Researcher: The target is a bacterial antibiotic biosynthesis monooxygenase. The site is a mostly helical patch of its surface, and the binder is an 88-residue minibinder.

Target sequence: MTIVVSVKYVLKPGKRDELLSFVMDNVKNTRKENGNLAYSHYPSLENEQEMFVFEMWETLKDLENHINMPHYVAFDDRRKPLLESYEAQVYEATLCRSTNKAPRAN

Starting binder: MERVIREVAREMGASAKQMNFARVNVNRAAKVSGEDAEEYYRIVRQSFPPEAARALIELQRSGGRVSEGELRRLVRLLIEKAREREKS

Folding the sequences together gives this model.
Amino acid sequence: MTIVVSVKYVLKPGKRDELLSFVMDNVKNTRKENGNLAYSHYPSLENEQEMFVFEMWETLKDLENHINMPHYVAFDDRRKPLLESYEAQVYEATLCRSTNKAPRAN
Amino acid sequence: MERVIREVAREMGASAKQMNFARVNVNRAAKVSGEDAEEYYRIVRQSFPPEAARALIELQRSGGRVSEGELRRLVRLLIEKAREREKS
């Protein structure tokens, strides 16, 4: 059983490039944290202001540690003035199926 | 370092979340390796007021060997930061 986090946040108009300029420090350092299984931020193709975050953690404690880490604090403090909205859902999840289709080699 | 963290948190009337913020950051500073140290310094300077950032950097550089008085001051600054973040 793992922890899955789904985040959607909406930025103020015109702020995506600014957000992207500092998001990777957070992403790279988060992936080094004990118990992180997946972490990335995804710009929406449908809405230039919308960002999606997918996270996987071994435990809720690992997620709690994450929100206190200095790389998260730095990112979150810089992001706050750029936000219009933020929502997150946390699930306990069990894998039902895994499918892997390798891309065609050139 | 856990004893000092708990004592200062009690003295300040800190919530469990505020104490956890302090604990995570003290423990992180003590564990960061020399290979990652410069990136850690840059990040904490961005994340914390100057006095707190300097104290975290000194804790990392000393390998966790700071006086109890220095550790108590650091914990107090971290709890203050956690409180400030809760207001915004």
């Amino acid at each position: 059983m793992t922890i899955v986090v789904s985040v959607k946040y909406v930025l103020k108009p015109g702020k995506r490039d600014e957000l992207l300029s500092f998001v990777m420090d957070n992403v790279k350092n988060t992936r080094k944290e004990n118990g992180n299984l997946a972490y990335s931020h995804y710009p929406s193709l449908e809405n230039e202001q919308e960002m999606f975050v997918f996270e996987m953690w071994e435990t809720l404690k690992d997620l709690e540690n994450h929100i206190n880490m200095p790389h998260y604090v730095a990112f979150d403090d810089r992001r706050k003035p750029l936000l219009e909205s933020y929502e997150a859902q946390v699930y306990e999840a069990t894998l039902c199926r895994s499918t892997n289709k390798a891309p065609r080699a050139n | 370092m856990e004893r000092v963290i708990r004592e200062v948190a009690r003295e300040m009337g800190a919530s469990a979340k505020q104490m956890n913020f302090a604990r995570v950051n003290v423990n992180r500073a003590a564990k960061v390796s020399g290979e990652d140290a410069e990136e850690y310094y840059r990040i904490v300077r961005q994340s914390f007021p100057p006095e707190a950032a300097r104290a975290l950097i000194e804790l990392q550089r000393s390998g966790g060997r700071v006086s109890e008085g220095e550790l108590r001051r650091l914990v107090r600054l971290l709890i203050e930061k956690a409180r400030e973040r809760e207001k915004s």

Modeller: The structures, and whether each substitution helps or harms binding, are computed predictions that no measurement has checked. Each step is compared with the parent sequence, meaning the best design up to that point.

Researcher: What does R28Y do, in the binder's second helix?

Modeller: It scores above the start and becomes the parent sequence. Tyrosine rests against the target's Met69 and Pro70, as arginine does, while binder Arg85 loses its salt bridge to target Asp77. An uncharged side chain may suit those nonpolar neighbours better, though the contacts show no clear gain.

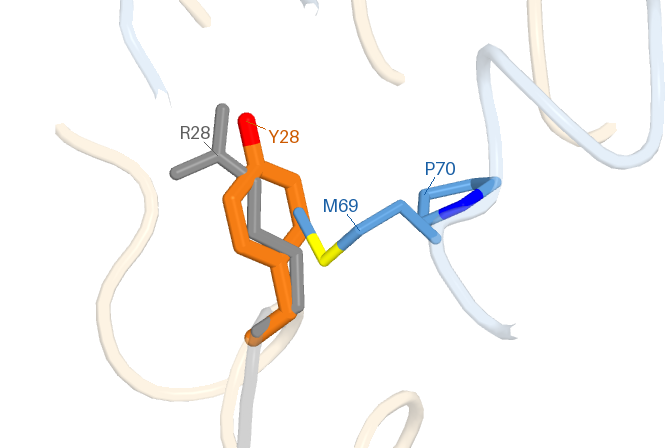
R28Y beside target Met69 and Pro70, with the old side chain gray, the new one orange and target residues blue. Here and below, any dashes link polar atoms that lie close in one sampled model; only those that persist from model to model count as bonds in the text.

Researcher: And V24L/N25V, on the same helix?

Modeller: That pair scores far below the parent sequence. Beforehand, binder Val24 touches target Asn65 and Asn68, and binder Asn25 hydrogen-bonds to the Asn68 backbone. The variant cannot be placed reliably on the target. Valine's side chain cannot make that bond, but either substitution could be responsible.

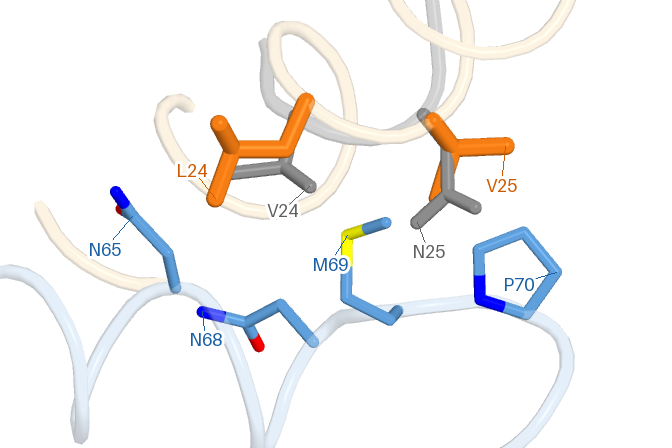
V24L/N25V with target Asn65, Asn68, Met69 and Pro70.

Researcher: What about reversing a charge in helix 3 with E39R?

Modeller: It scores about level, so Glu39 stays. Arginine turns a repulsion with target Asp25 into a salt bridge and keeps the hydrogen bond to target Asn29. However, the bridge to target Lys28 goes, as does binder Ser47's bond to the target's Ala74 backbone. These changes may cancel.

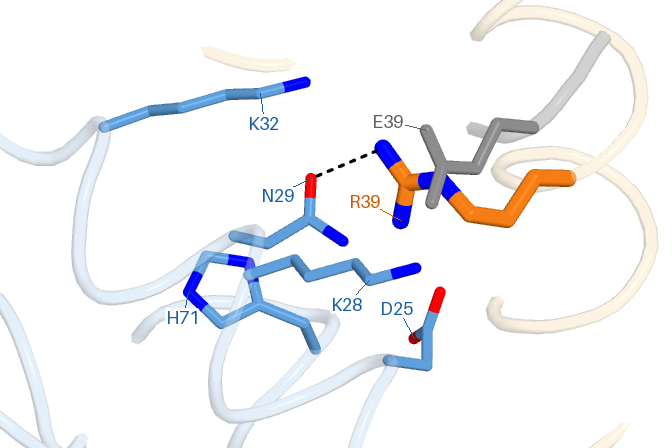
E39R with target Asp25, Lys28 and Asn29.

Researcher: How does V24T/Y28N fare?

Modeller: It scores above the parent sequence, and both substitutions carry forward. Threonine is shaped like valine and still touches target Asn65 and Asn68, but adds a hydrogen bond to Asn65. Binder Asn28 keeps target Met69 and lets go of Pro70, where binder Val44 makes contact in place of Tyr40. The new bond plausibly helps, although neither substitution can be credited alone.

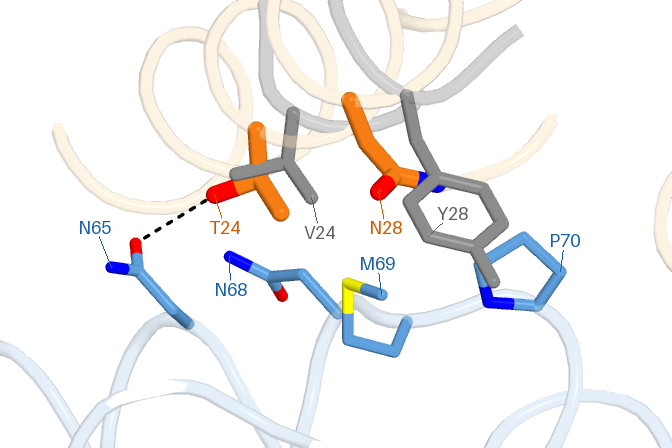
V24T/Y28N with target Asn65, Asn68, Met69 and Pro70.

Researcher: What happens with S47L, in helix 3?

Modeller: Leucine scores below serine. Binder Ser47 fits against target Pro70, Val73 and Ala74 and hydrogen-bonds to the Pro70 backbone. Leucine loses that bond and the Ala74 contact, and binder Phe21, Arg42 and Phe48 also lose contacts. Its bulk probably disturbs a close fit.

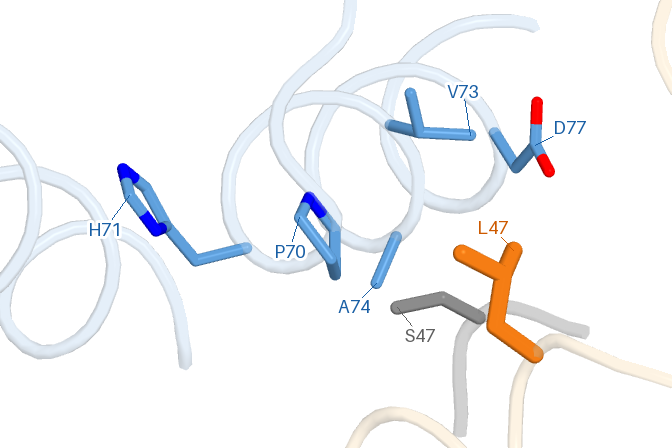
S47L with target Pro70, Val73 and Ala74.

Researcher: And R85Y, over in helix 5?

Modeller: This scores below the parent sequence. Tyrosine still leans on target Val73, but offers target Asp76 a hydrogen bond in place of arginine's salt bridge. That suggests positive charge is useful beside this acidic stretch.

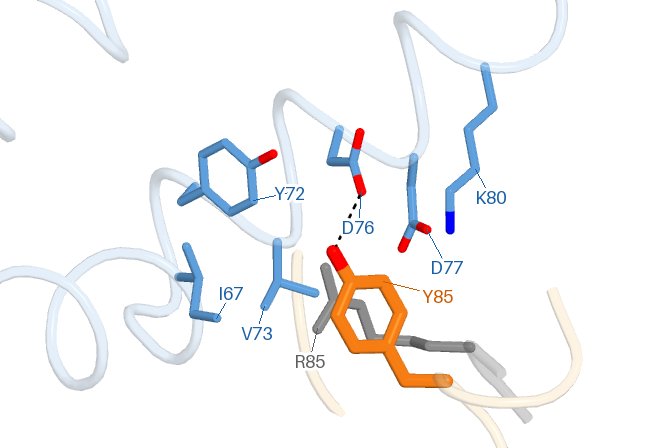
R85Y with target Val73, Asp76 and Asp77.

Researcher: What does I43R do in helix 3?

Modeller: It scores far below the parent sequence. Binder Ile43 covers target Pro70 and His71. Arginine keeps His71 and gains a salt bridge to target Asp25 and a hydrogen bond to Asn29, yet both it and binder Ser47 lose their packing against Pro70. The polar links apparently cannot replace a snug cover over the proline ring.

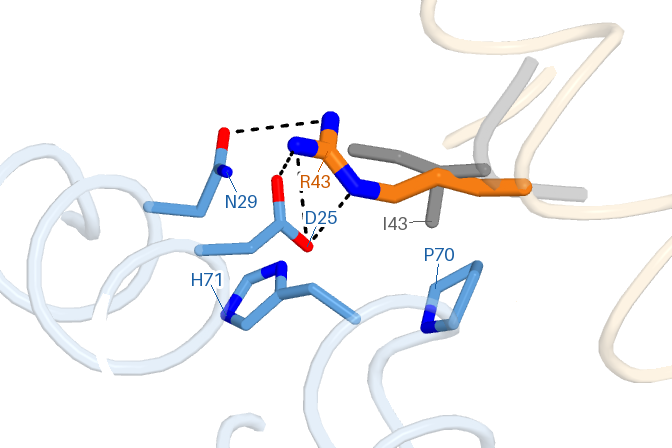
I43R with target Asp25, Asn29, Pro70 and His71.

Researcher: How about N25L/R42A, spanning helices 2 and 3?

Modeller: Together they score below the parent sequence. Binder Leu25 touches target Pro70 but gives up the bond to the Asn68 backbone, and binder Ala42 cannot keep arginine's salt bridge to target Asp25. Binder Thr24 also loses its bond to target Asn65. The lost polar links are a likely cause, with each substitution's share unclear.

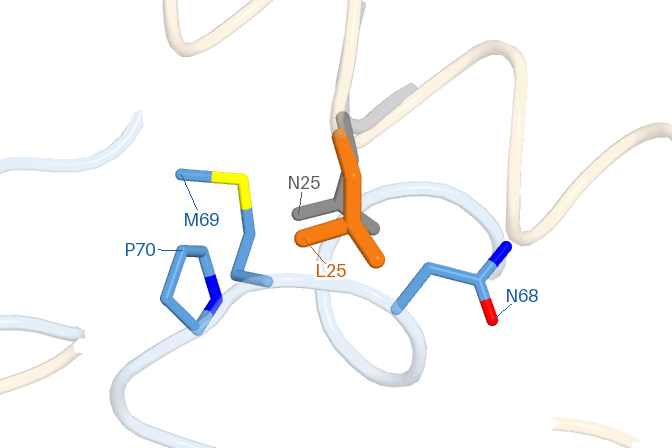
N25L with target Asn68, Met69 and Pro70.

Researcher: And N25Y by itself?

Modeller: Tyrosine scores far below asparagine. No dependable arrangement of the complex emerges, so its contacts are unknown. I infer that the compact Asn25, with its bond to the target's Asn68 backbone, helps seat the binder.

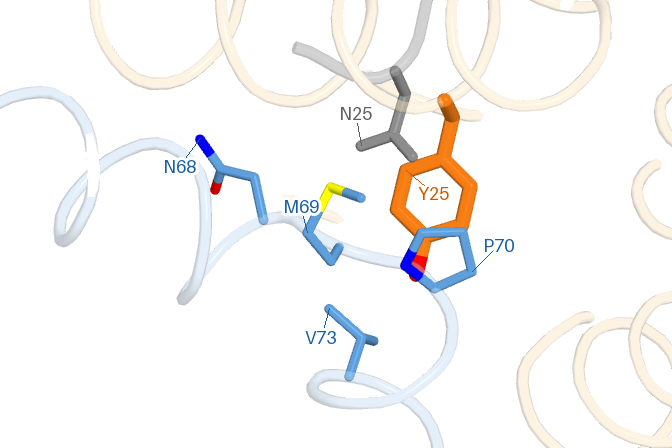
N25Y with target Asn68, Met69, Pro70 and Val73.

Researcher: What comes of F21T, earlier in helix 2?

Modeller: This step scores far below the parent sequence. The binder's Phe21 ring spans target Asn68 and Val73. Threonine touches Asn68 and hydrogen-bonds to it, but no longer reaches Val73. A polar group may be poorly suited to this spot, even with a bonding partner.

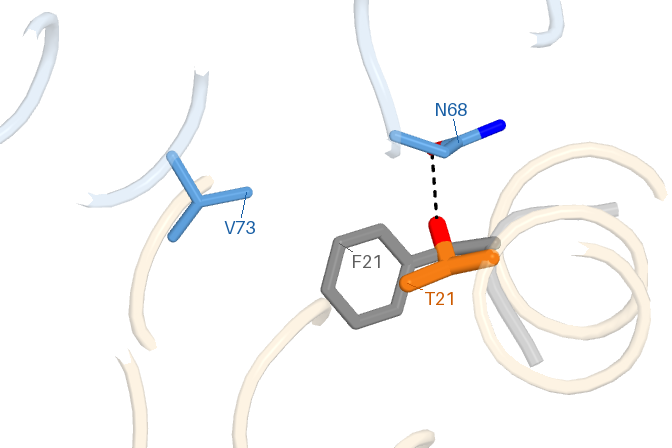
F21T with target Asn68 and Val73.

Researcher: Back in helix 5, what about R85D?

Modeller: Aspartate scores far below arginine. The contacts with target Val73 and Asp76 vanish, and nothing stable replaces them. Binder Lys81 also loses its salt bridge to target Asp77, and binder Phe21 comes off Val73. Repulsion from the target's aspartates is a reasonable explanation.

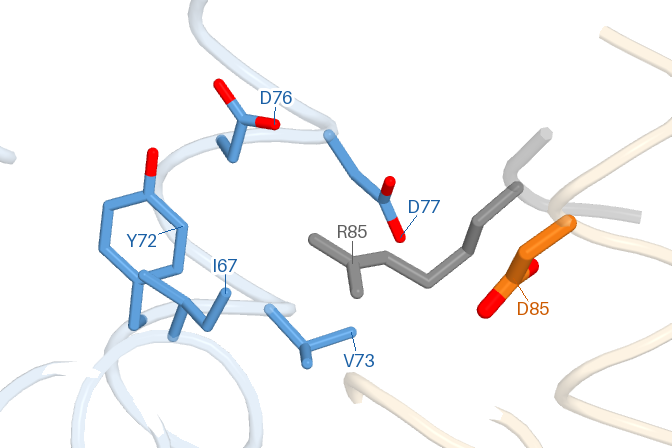
R85D with target Val73, Asp76 and Asp77.

Researcher: How does S47A compare?

Modeller: It scores above the parent sequence and is kept. Alanine retains the contacts with target Pro70, Val73 and Ala74, shedding only the hydrogen bond to the Pro70 backbone. Among such nonpolar neighbours, that bond may not repay the cost of taking serine's hydroxyl out of water.

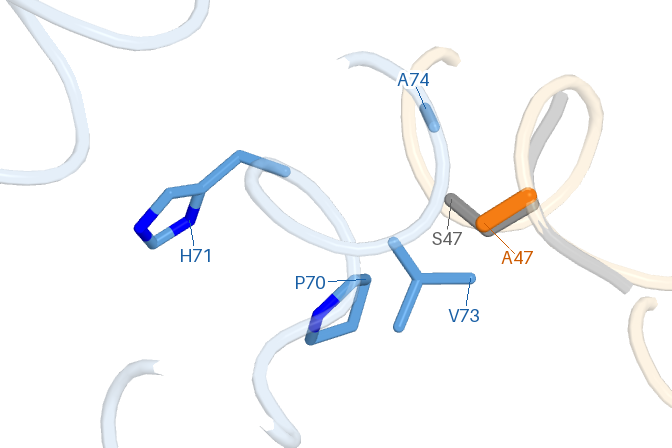
S47A with target Pro70, Val73 and Ala74.

Researcher: What about T24H/N28I in helix 2?

Modeller: The pair scores below the new parent sequence. Binder His24 bonds to the backbone of target Asn65, replacing threonine's bond to that residue, and touches Asn65, Asn68 and Met69. Binder Ile28 meets Met69 as asparagine does, while binder Glu39 loses its bond to target Asn29. These contacts don't clearly explain the drop or single out either substitution.

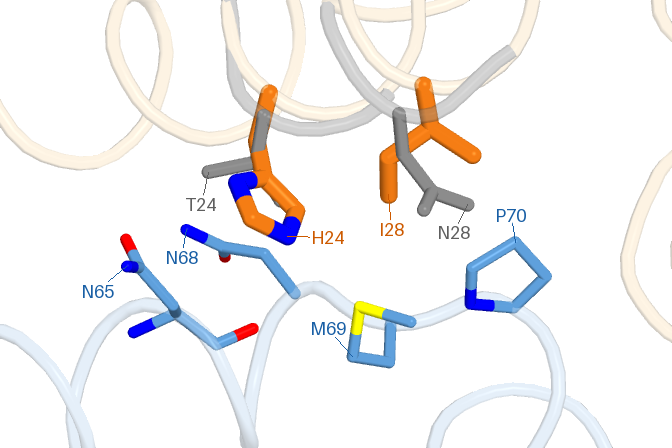
T24H/N28I with target Asn65, Asn68 and Met69.

Researcher: And A47Q?

Modeller: Glutamine scores far below alanine. It keeps target Val73 and Ala74 but loses Pro70. Despite new salt bridges elsewhere, binder Phe21 parts from target Val73, and binder Lys81 from target Asp77. As with leucine, a longer side chain seems to shift the binder out of position.

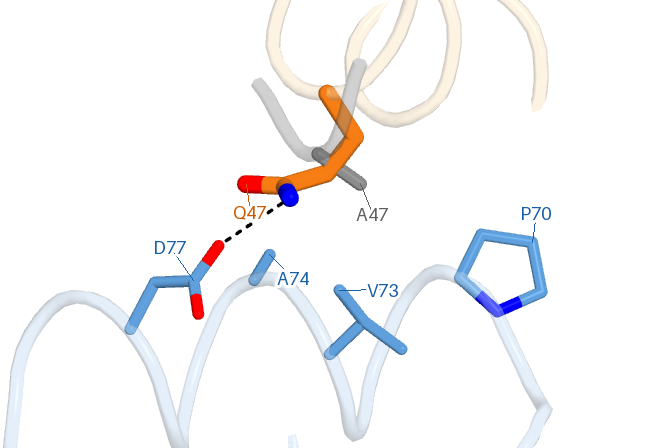
A47Q with target Pro70, Val73, Ala74 and Asp77.

Researcher: Where does F21V land?

Modeller: It scores roughly even with the parent sequence, which keeps Phe21. Valine holds target Asn68 and loses Val73, while binder Asn20 gains a backbone hydrogen bond with Asn68 and binder Thr24 reaches target Met69. Threonine also loses Val73, so that loss alone cannot explain its result. Valine's nonpolar character or the added contacts may make the difference.

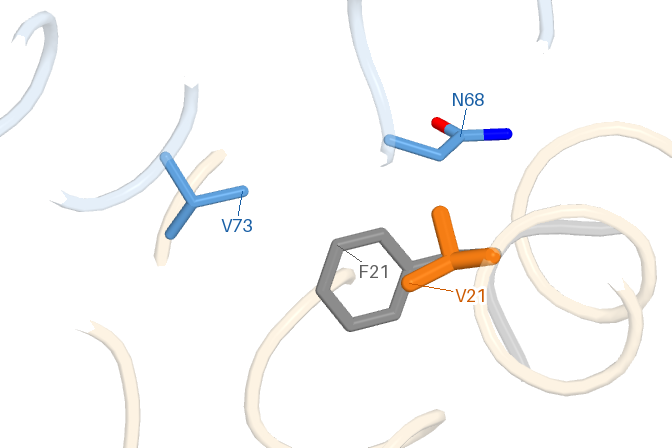
F21V with target Asn68 and Val73.

Researcher: What does R85G do?

Modeller: It scores below the parent sequence. There, binder Arg85 touches target Val73 and forms salt bridges with Asp76 and Asp77, though it lies near the positive Lys80. Glycine leaves only a backbone hydrogen bond with Lys80. Removing the repulsion apparently does not make up for the lost bridges and packing.

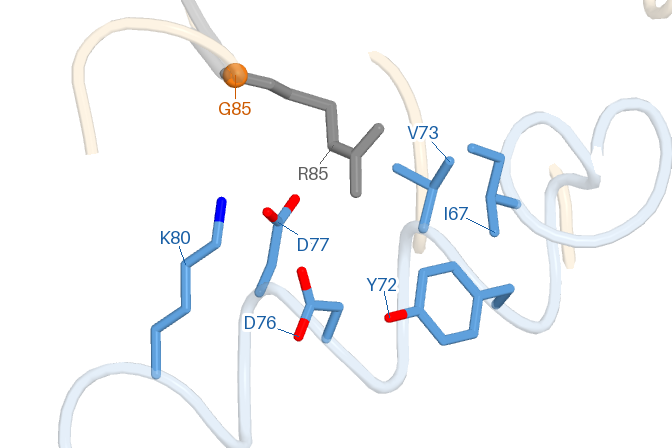
R85G with target Val73, Asp76, Asp77 and Lys80.

Researcher: Which design is best overall?

Modeller: The one carrying V24T/R28N/S47A relative to the start. It scores far above the starting binder, and its interface is predicted with confidence.

Final binder: MERVIREVAREMGASAKQMNFARTNVNNAAKVSGEDAEEYYRIVRQAFPPEAARALIELQRSGGRVSEGELRRLVRLLIEKAREREKS

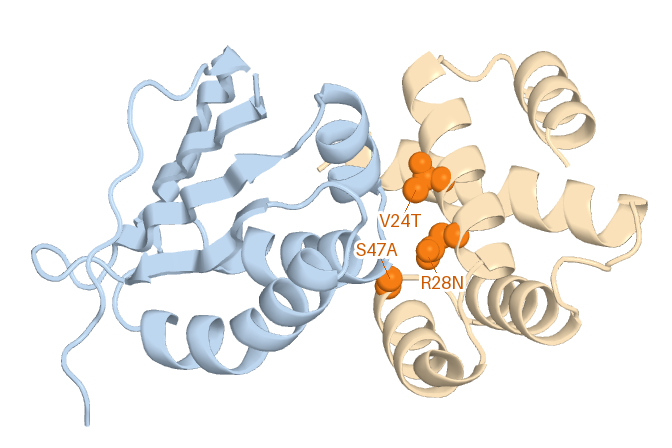
The whole final complex, with the target pale blue, the binder pale orange and the side chains that differ from the start as orange spheres.

Researcher: So what does this target want from a binder?

Modeller: The predictions favor a close, nonpolar fit around target Pro70, Val73 and Ala74. Binder Ile43, Val44 and Phe48 gather on the proline, and position 47 does best with a small alanine. Position 21 accepts either nonpolar residue tried, phenylalanine or valine.

Around that centre, they favor binder Asn25 for its bond to the target's Asn68 backbone, and binder Thr24 and Asn28, as a pair, beside target Asn65 and Met69. At the edges, positive side chains meet the target's acids: binder Arg42 with Asp25, Lys81 with Asp77, and Arg85 with Asp76 and Asp77. The case for Arg85 is clearest, while another arginine at 39 brings no net gain.

They disfavor longer side chains at 47, arginine at 43, threonine at 21, replacing Asn25, and removing the positive charge at 85, above all by making it negative.